The starting design was a 77-residue minibinder that could not be placed with confidence anywhere on its target, a terminase. All structures and binding outcomes described here were predicted by computer, and none was measured.

Target sequence: MTDKLTQRQEKFVQGLVAGLSQRKAYKEAYNAQKMADSTIDSRASKLLKEYKVNTRYRELLKEFSNRALWSREQAFNEYEWLKNKAKSEIIESGLRSSNFNAFLSALHGMNNSAFRDLELLDEKLRAEISVIKSNIHQETPVKDDKFIEAMSAMVESVWEDEIQKEKP

Starting binder: SLKNLTKEQYAYLWDVSVELRDIAIDVLKKVEKRYRETSDKKDRKEQKSAIKQLKAAIAFFANFIKRVERAYDKQYN

Co-folded model of the target and the binder:
Amino acid sequence: MTDKLTQRQEKFVQGLVAGLSQRKAYKEAYNAQKMADSTIDSRASKLLKEYKVNTRYRELLKEFSNRALWSREQAFNEYEWLKNKAKSEIIESGLRSSNFNAFLSALHGMNNSAFRDLELLDEKLRAEISVIKSNIHQETPVKDDKFIEAMSAMVESVWEDEIQKEKP
Amino acid sequence: SLKNLTKEQYAYLWDVSVELRDIAIDVLKKVEKRYRETSDKKDRKEQKSAIKQLKAAIAFFANFIKRVERAYDKQYN
């Protein structure tokens, strides 16, 4: 039978899993805004080393990572469904702004989900190596999130229909 | 970033990117055929805009495919 963490211990661990540094997570959980940073760091480190606190932290980190991976696979699959549906509609019923925008959005979603999966896997491995750094979440896949922006910029640059110079 | 991936990971990115490019090409061909066959001015305007956007998307995926290939070659060849 495992004893429950105190509310402050649980809030500390939840803060770490949410991406807060040890210092920030301790400040939030223990209302330590007036405490010296070096004292906070020492106490946070000792707290995280306690068996029950560390066990809970690793349990939550694993659970969070599993949910994140599952959500990305679900997202890729939903975008693939939308891509198939929009493509079929375009082919069978003709092109409209609504089905074309859905089609392009689905292509972007598939790309973004695929690339983000690999980055999160790498981040998960790094997190296991540097456990105490509390770096659960890394930067968003900015390159993939900018797909629509990049396409819009490219479309605008070749918007000049009167020139009629297009390349595949 | 595109470095320090396994051969399987590079293959995955390559396969997905190629599939997305080819899907866009397939739709482009069908929209271009419709564009040649329709006379409705509103339809033609929308199709011309979509053709431009599809060409831009194809170019984007083609460039990403090249980036994956170069990263693989740099790391394993």
């Amino acid at each position: 039978m495992t004893d429950k963490l105190t509310q402050r211990q649980e809030k500390f661990v939840q803060g770490l899993v949410a991406g807060l540094s040890q210092r920030k997570a301790y400040k939030e959980a223990y209302n330590a805004q007036k405490m010296a940073d070096s004292t906070i760091d020492s106490r946070a480190s000792k707290l995280l080393k306690e068996y029950k606190v560390n066990t809970r932290y690793r349990e939550l980190l694993k659970e969070f990572s599993n949910r994140a991976l599952w959500s990305r696979e679900q997202a890729f699959n939903e975008y693939e469904w939308l891509k198939n549906k929009a493509k079929s509609e375009i082919i069978e019923s003709g092109l409209r702004s609504s089905n074309f925008n859905a089609f392009l959005s689905a292509l972007h979603g598939m790309n973004n989900s695929a690339f983000r999966d690999l980055e999160l896997l790498d981040e998960k491995l790094r997190a296991e190596i540097s456990v105490i750094k509390s770096n659960i979440h890394q930067e968003t896949p900015v390159k993939d999130d900018k797909f629509i922006e990049a396409m819009s910029a490219m479309v605008e640059s070749v918007w000049e229909d009167e020139i009629q110079k297009e390349k595949p | 970033s595109l470095k320090n991936l396994t051969k399987e990971q590079y293959a995955y990115l390559w396969d997905v990117s190629v599939e997305l490019r080819d899907i866009a090409i397939d739709v482009l061909k069908k929209v271009e055929k419709r564009y040649r066959e329709t006379s409705d001015k509103k339809d033609r305007k929308e199709q011309k805009s979509a053709i431009k956007q599809l060409k831009a998307a194809i170019a984007f995926f083609a460039n990403f495919i090249k980036r994956v290939e170069r990263a693989y070659d740099k790391q394993y060849n």

Each mutant was compared with the parent sequence, the best design up to that point. The first carried A50F in the binder's second helix, where the contacts of Ala50 were unknown. Predicted affinity was lower. The binder still had no reliable placement, leaving the cause unclear.

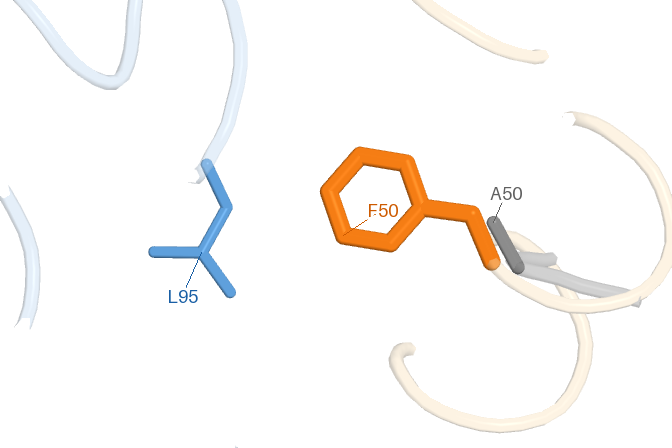
A50F near target Leu95, with the old side chain gray, the new one orange and target residues blue. Dashes in these pictures mark polar contacts in a single prediction; the text counts only contacts that most of the models share.

A50W replaced the same alanine with tryptophan and was predicted to weaken binding. No pose emerged, although the two results suggested that this position suited large aromatic rings poorly.

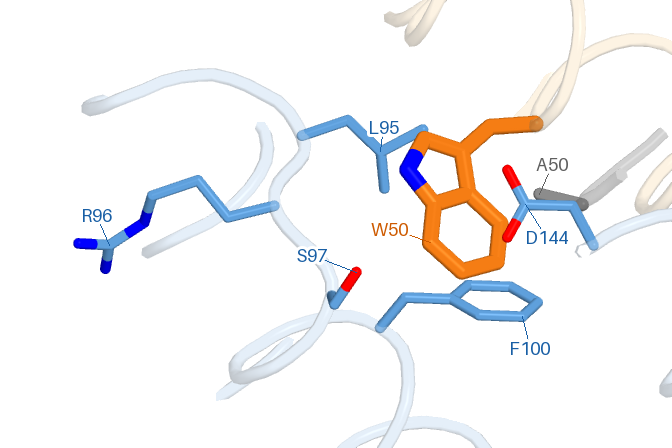
A50W with target Leu95, Arg96, Ser97 and Phe100.

Y12W+R34Y changed two first-helix residues whose partners were also unknown. Predicted affinity fell, and there was no dependable structure to explain why.

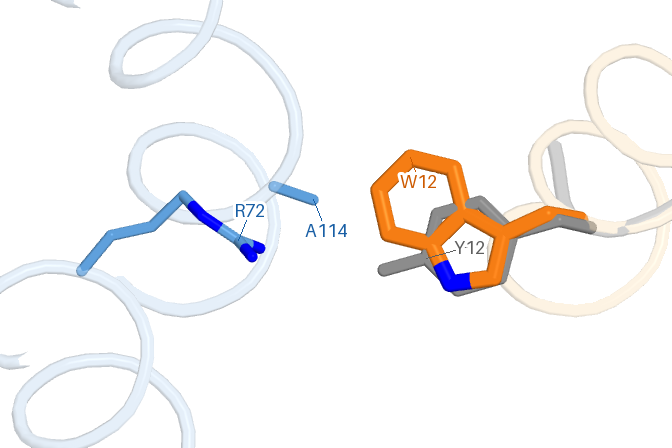
Y12W with target Arg72 and Ala114.

Q9Y replaced a glutamine with no assigned contacts early in the first helix. It was predicted to strengthen binding greatly, and the mutant became the parent sequence. The binder now had a defined pose, with its Tyr9 against target Leu118. The ring probably covered this hydrophobic side chain better than glutamine could.

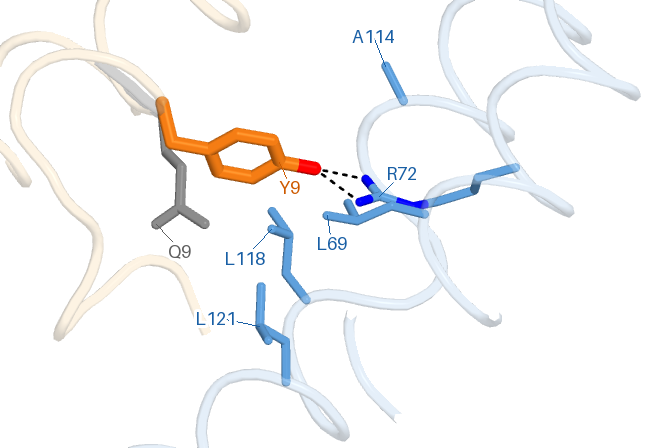
Q9Y with target Arg72, Ala114 and Leu118.

In S1K+W14R+E69L, the original Ser1 had grazed target Glu119, while Trp14 and Glu69 had no lasting target partners. Predicted affinity was lower. The replacements added no contacts, but the binder shifted, bringing its Tyr12 onto target Ala114 and its Val68 off target Phe115. The effect may therefore have been indirect.

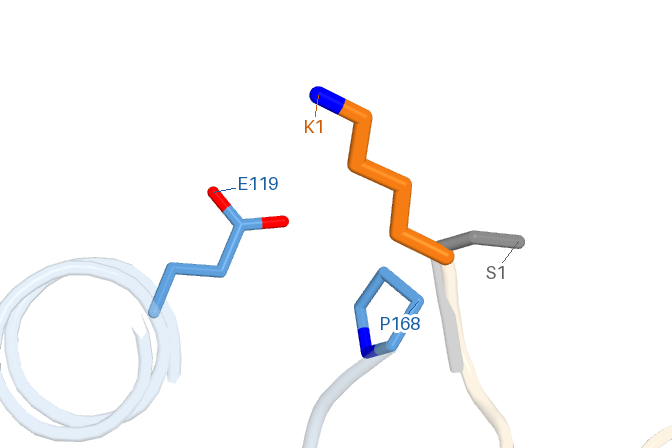
S1K with target Glu119 and Pro168.

E46R reversed the charge of a second-helix glutamate that lightly touched target Leu95, Arg96 and Ser97. Predicted affinity dropped sharply, and the pose became uncertain. Repulsion from target Arg96 was a possible cause, at least as this parent sequence sat.

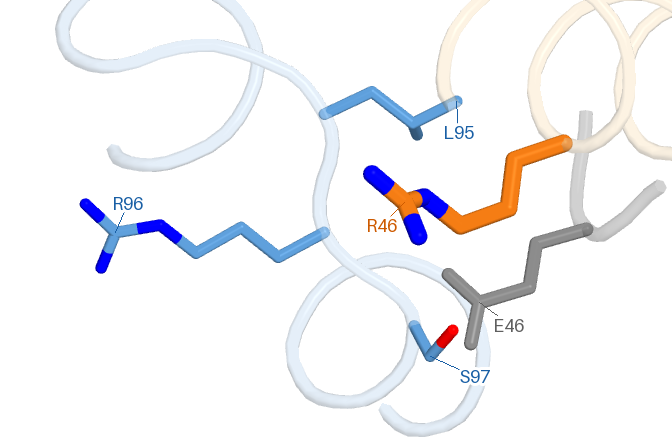
E46R with target Leu95, Arg96 and Ser97.

A24F+Q53V+Y72N altered both helices. Binder Ala24 had brushed target Leu107, Gln53 had rested on target Phe100 and Leu104, and Tyr72 had made no steady contact. The combination was predicted to weaken binding greatly. No reliable pose remained, perhaps through crowding at position 24 or lost packing at 53.

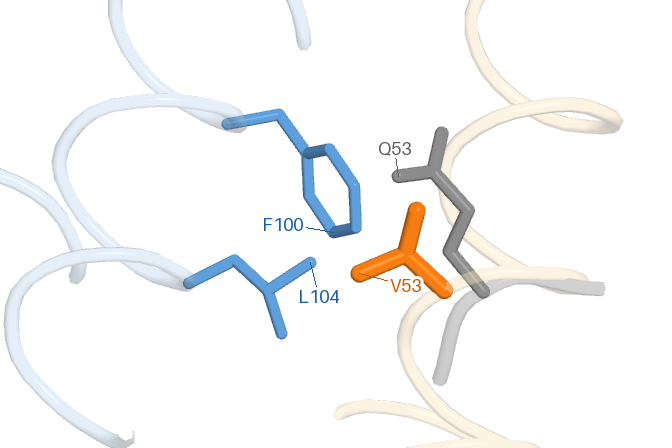
Q53V with target Phe100 and Leu104.

E8N+S17Y replaced Glu8, which had no stable target partner, and Ser17, which skimmed target Phe115. Predicted affinity was far lower, and the binder lost its defined placement. Tyrosine may have been too bulky at 17, though it was not tested alone.

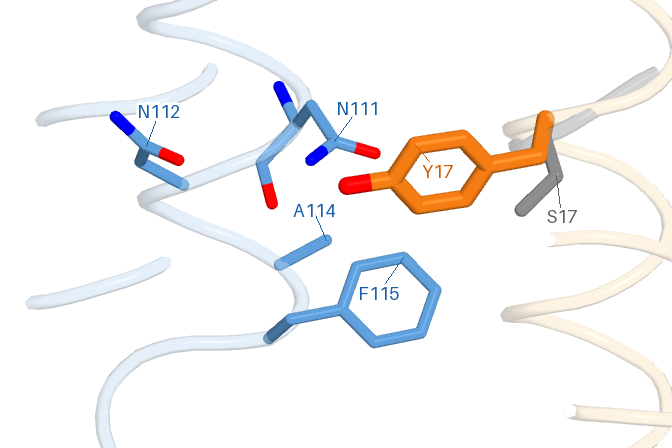
S17Y with target Asn111, Ala114 and Phe115.

I23A+F64N removed two hydrophobic side chains. Ile23 in the first helix had lain against target Lys83, Phe103 and Leu107, and Phe64 in the second against target Phe115. Predicted affinity was much higher, and both mutations were kept.

Binder Ala23 still touched target Phe103, while Asn64 retained the contact with target Phe115 and hydrogen-bonded to target Asn111. The binder also shifted: its Glu19 formed a salt bridge with target Lys83, its Tyr9 hydrogen-bonded to the backbone of target Ala114, and its Tyr12 packed on that alanine. Smaller side chains may have let the helices settle into a better fit, but neither mutation could be credited alone.

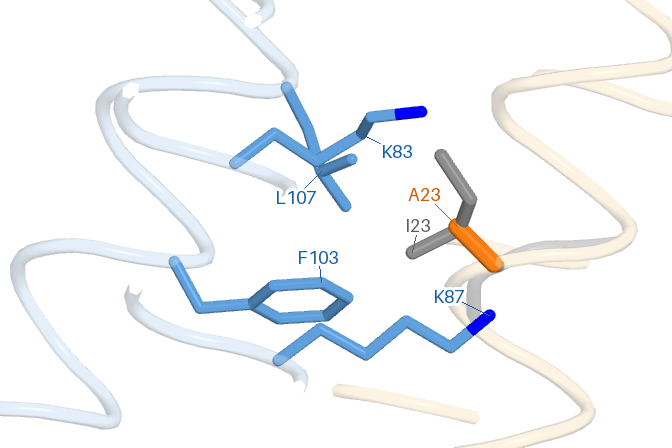
I23A with target Lys83, Lys87, Phe103 and Leu107.

Y12R+E19R+D26L changed the tyrosine on target Ala114 and two acidic residues. Binder Glu19 had paired with target Lys83, close to the like charge of target Glu80, and Asp26 had paired with target Lys87. The set was predicted to weaken binding. In a shifted pose, Arg12 met target Trp159, Arg19 paired with target Glu80, and Leu26 touched target Ile91. These gains apparently did not repay the loss of both lysine salt bridges.

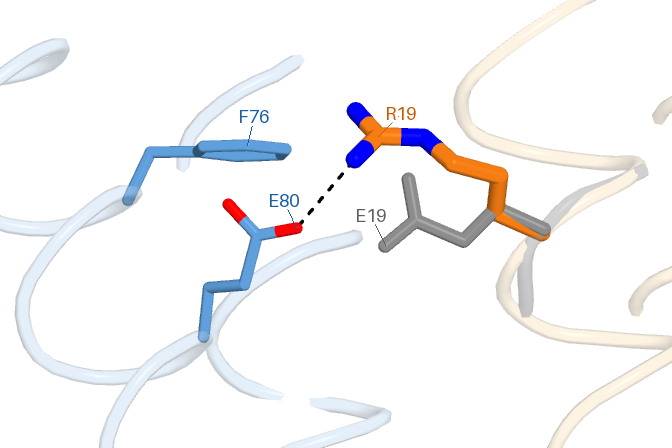
E19R with target Phe76 and Glu80.

E46R+F60L+V68M spanned the second helix. Glu46 had only grazed target residues 95 to 97, as Phe60 had target Asn111 and Ile163, while Val68 had packed against target Phe115. Predicted affinity was essentially unchanged, and the parent sequence was retained. Binder Arg46 now lay on target Leu95, Leu60 made only glancing contacts, and Met68 stayed on target Phe115. The earlier penalty for E46R thus seemed to depend on the pose or the surrounding sequence.

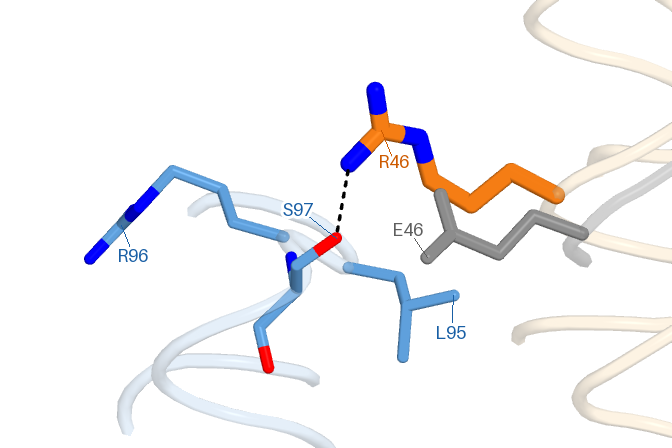
E46R beside target Leu95, Arg96 and Ser97.

L2K+S17Q replaced two neighbors of target Phe115: Leu2, which packed against it from a loop, and Ser17, which scarcely reached it. Predicted binding stayed about level, and neither mutation was kept. Lys2 found no steady partner. Gln17 hydrogen-bonded to target Asn111 in place of binder Asn64, which, along with Val68, left target Phe115. Gains and losses may have canceled.

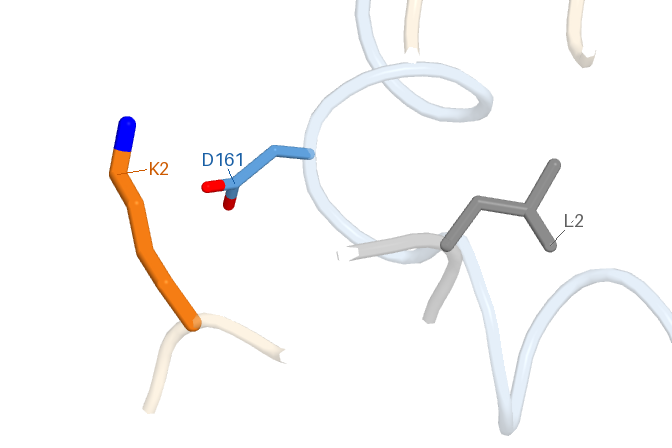
L2K with target Asp161.

L20M+K30A+R34Q ran along the first helix. Leu20 had contacted target Leu107, Met110 and Asn111, Lys30 had packed on target Ile91 and hydrogen-bonded to its backbone, and Arg34 had lacked a steady partner. This mutant was predicted to strengthen binding and became the parent sequence.

Met20 kept the same neighbors, and Ala30 kept the packing without the hydrogen bond. Gln34 lay against target Gly94 and hydrogen-bonded to the backbones of target Ile90 and Leu95, while a shift brought binder Gln47 onto that leucine. A closer fit around the target's loop was a plausible reason, although the three mutations were not separated.

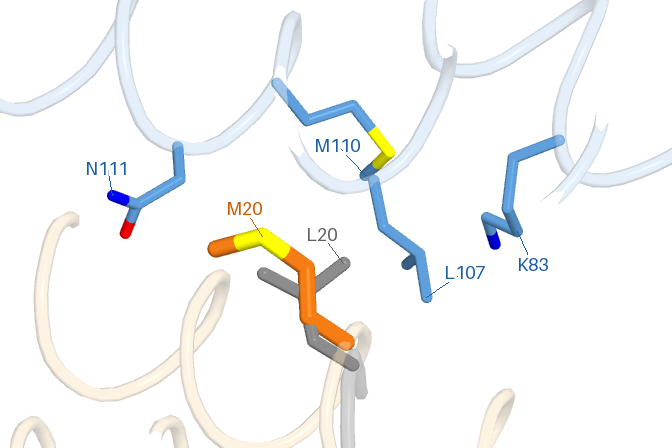
L20M with target Leu107, Met110 and Asn111.

Q34F exchanged that backbone-bonding glutamine for an aromatic ring. Predicted affinity hardly moved, so glutamine stayed. Phe34 packed against target Ile90 and Gly94, suggesting that nonpolar contact, here and in new places along the second helix, could offset the lost hydrogen bonds.

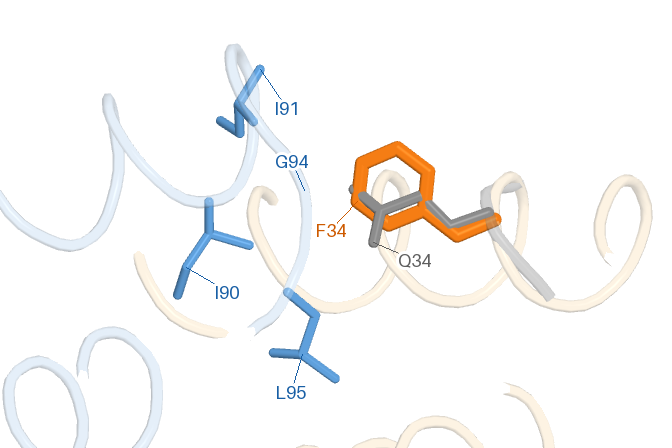
Q34F with target Ile90, Ile91, Gly94 and Leu95.

Y9Q+Q47L removed Tyr9, by then hydrogen-bonded to target Arg72 and packed on target Leu118, and replaced Gln47 on target Leu95. There was little change in predicted affinity, and the parent sequence stood. Gln9 made no lasting contact, whereas Leu47 stayed on target Leu95. Either leucine compensated, or tyrosine mattered less once the rest of the interface had more support.

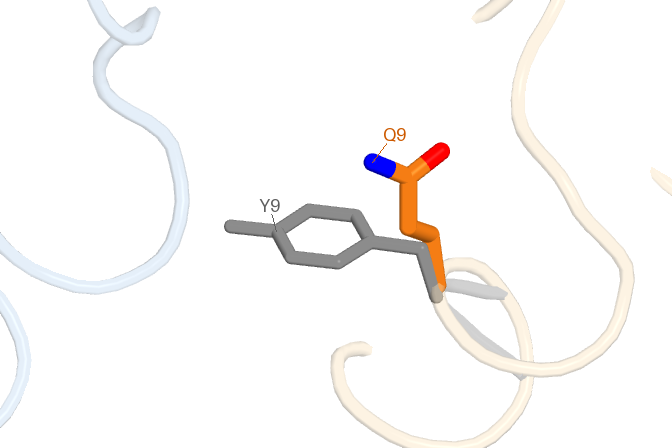
Y9Q, with no target residue near enough to be drawn.

V27W+L54S+F61N altered three hydrophobic residues. Val27 had touched target Lys87, Ile90 and Phe103; Leu54, target Phe100 and Phe103; and Phe61, target Leu107 and Asn111. The mutations were predicted to weaken binding severely, and no trustworthy pose remained. Tryptophan may have overfilled its site, while the two polar replacements probably covered the nonpolar surface poorly.

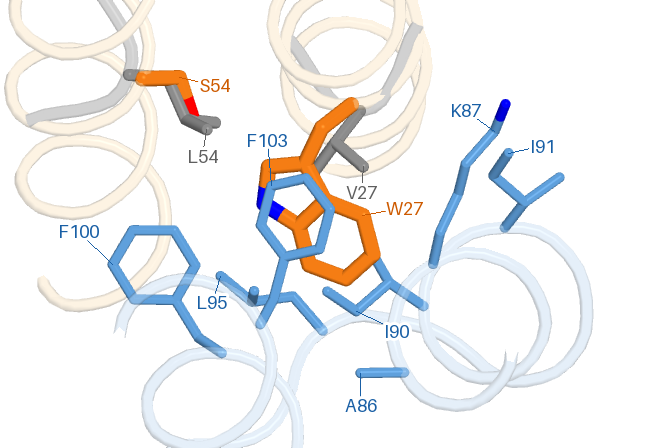
V27W+L54S with target Lys87, Ile90, Phe100 and Phe103.

The best design carried Q9Y+L20M+I23A+K30A+R34Q+F64N, with a confidently modeled interface and far higher predicted affinity than the start.

Its sequence: SLKNLTKEYYAYLWDVSVEMRDAAIDVLKAVEKQYRETSDKKDRKEQKSAIKQLKAAIAFFANNIKRVERAYDKQYN

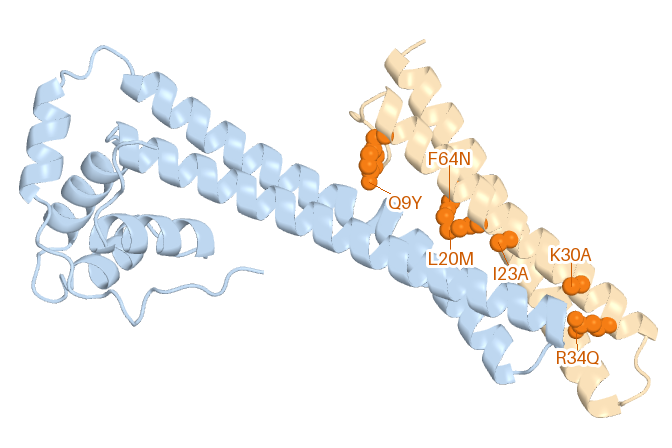
The final complex, with the target pale blue, the binder pale orange and side chains that differ from the start as orange spheres.

Taken together, the predictions favored a binder that covered the target's hydrophobic stretch of Phe100, Phe103, Leu107 and Met110 with nonpolar side chains at positions 20, 27, 54 and 61, flanked by binder Gln53. They favored small residues at 23, 30 and 50, and acidic ones at 19 and 26 opposite target Lys83 and Lys87, although most of these preferences came from combined mutations. At one end, binder Tyr9 suited target Leu118, most clearly in the poorly anchored starting design, and binder Asn64 supplied a hydrogen bond to target Asn111. At the other, the target's loop accepted either glutamine or phenylalanine at binder position 34. The predictions argued against large aromatic rings at 50, and against combinations that added such bulk at 17, 24 or 27, removed both salt bridges to the lysines, or made 54 and 61 polar.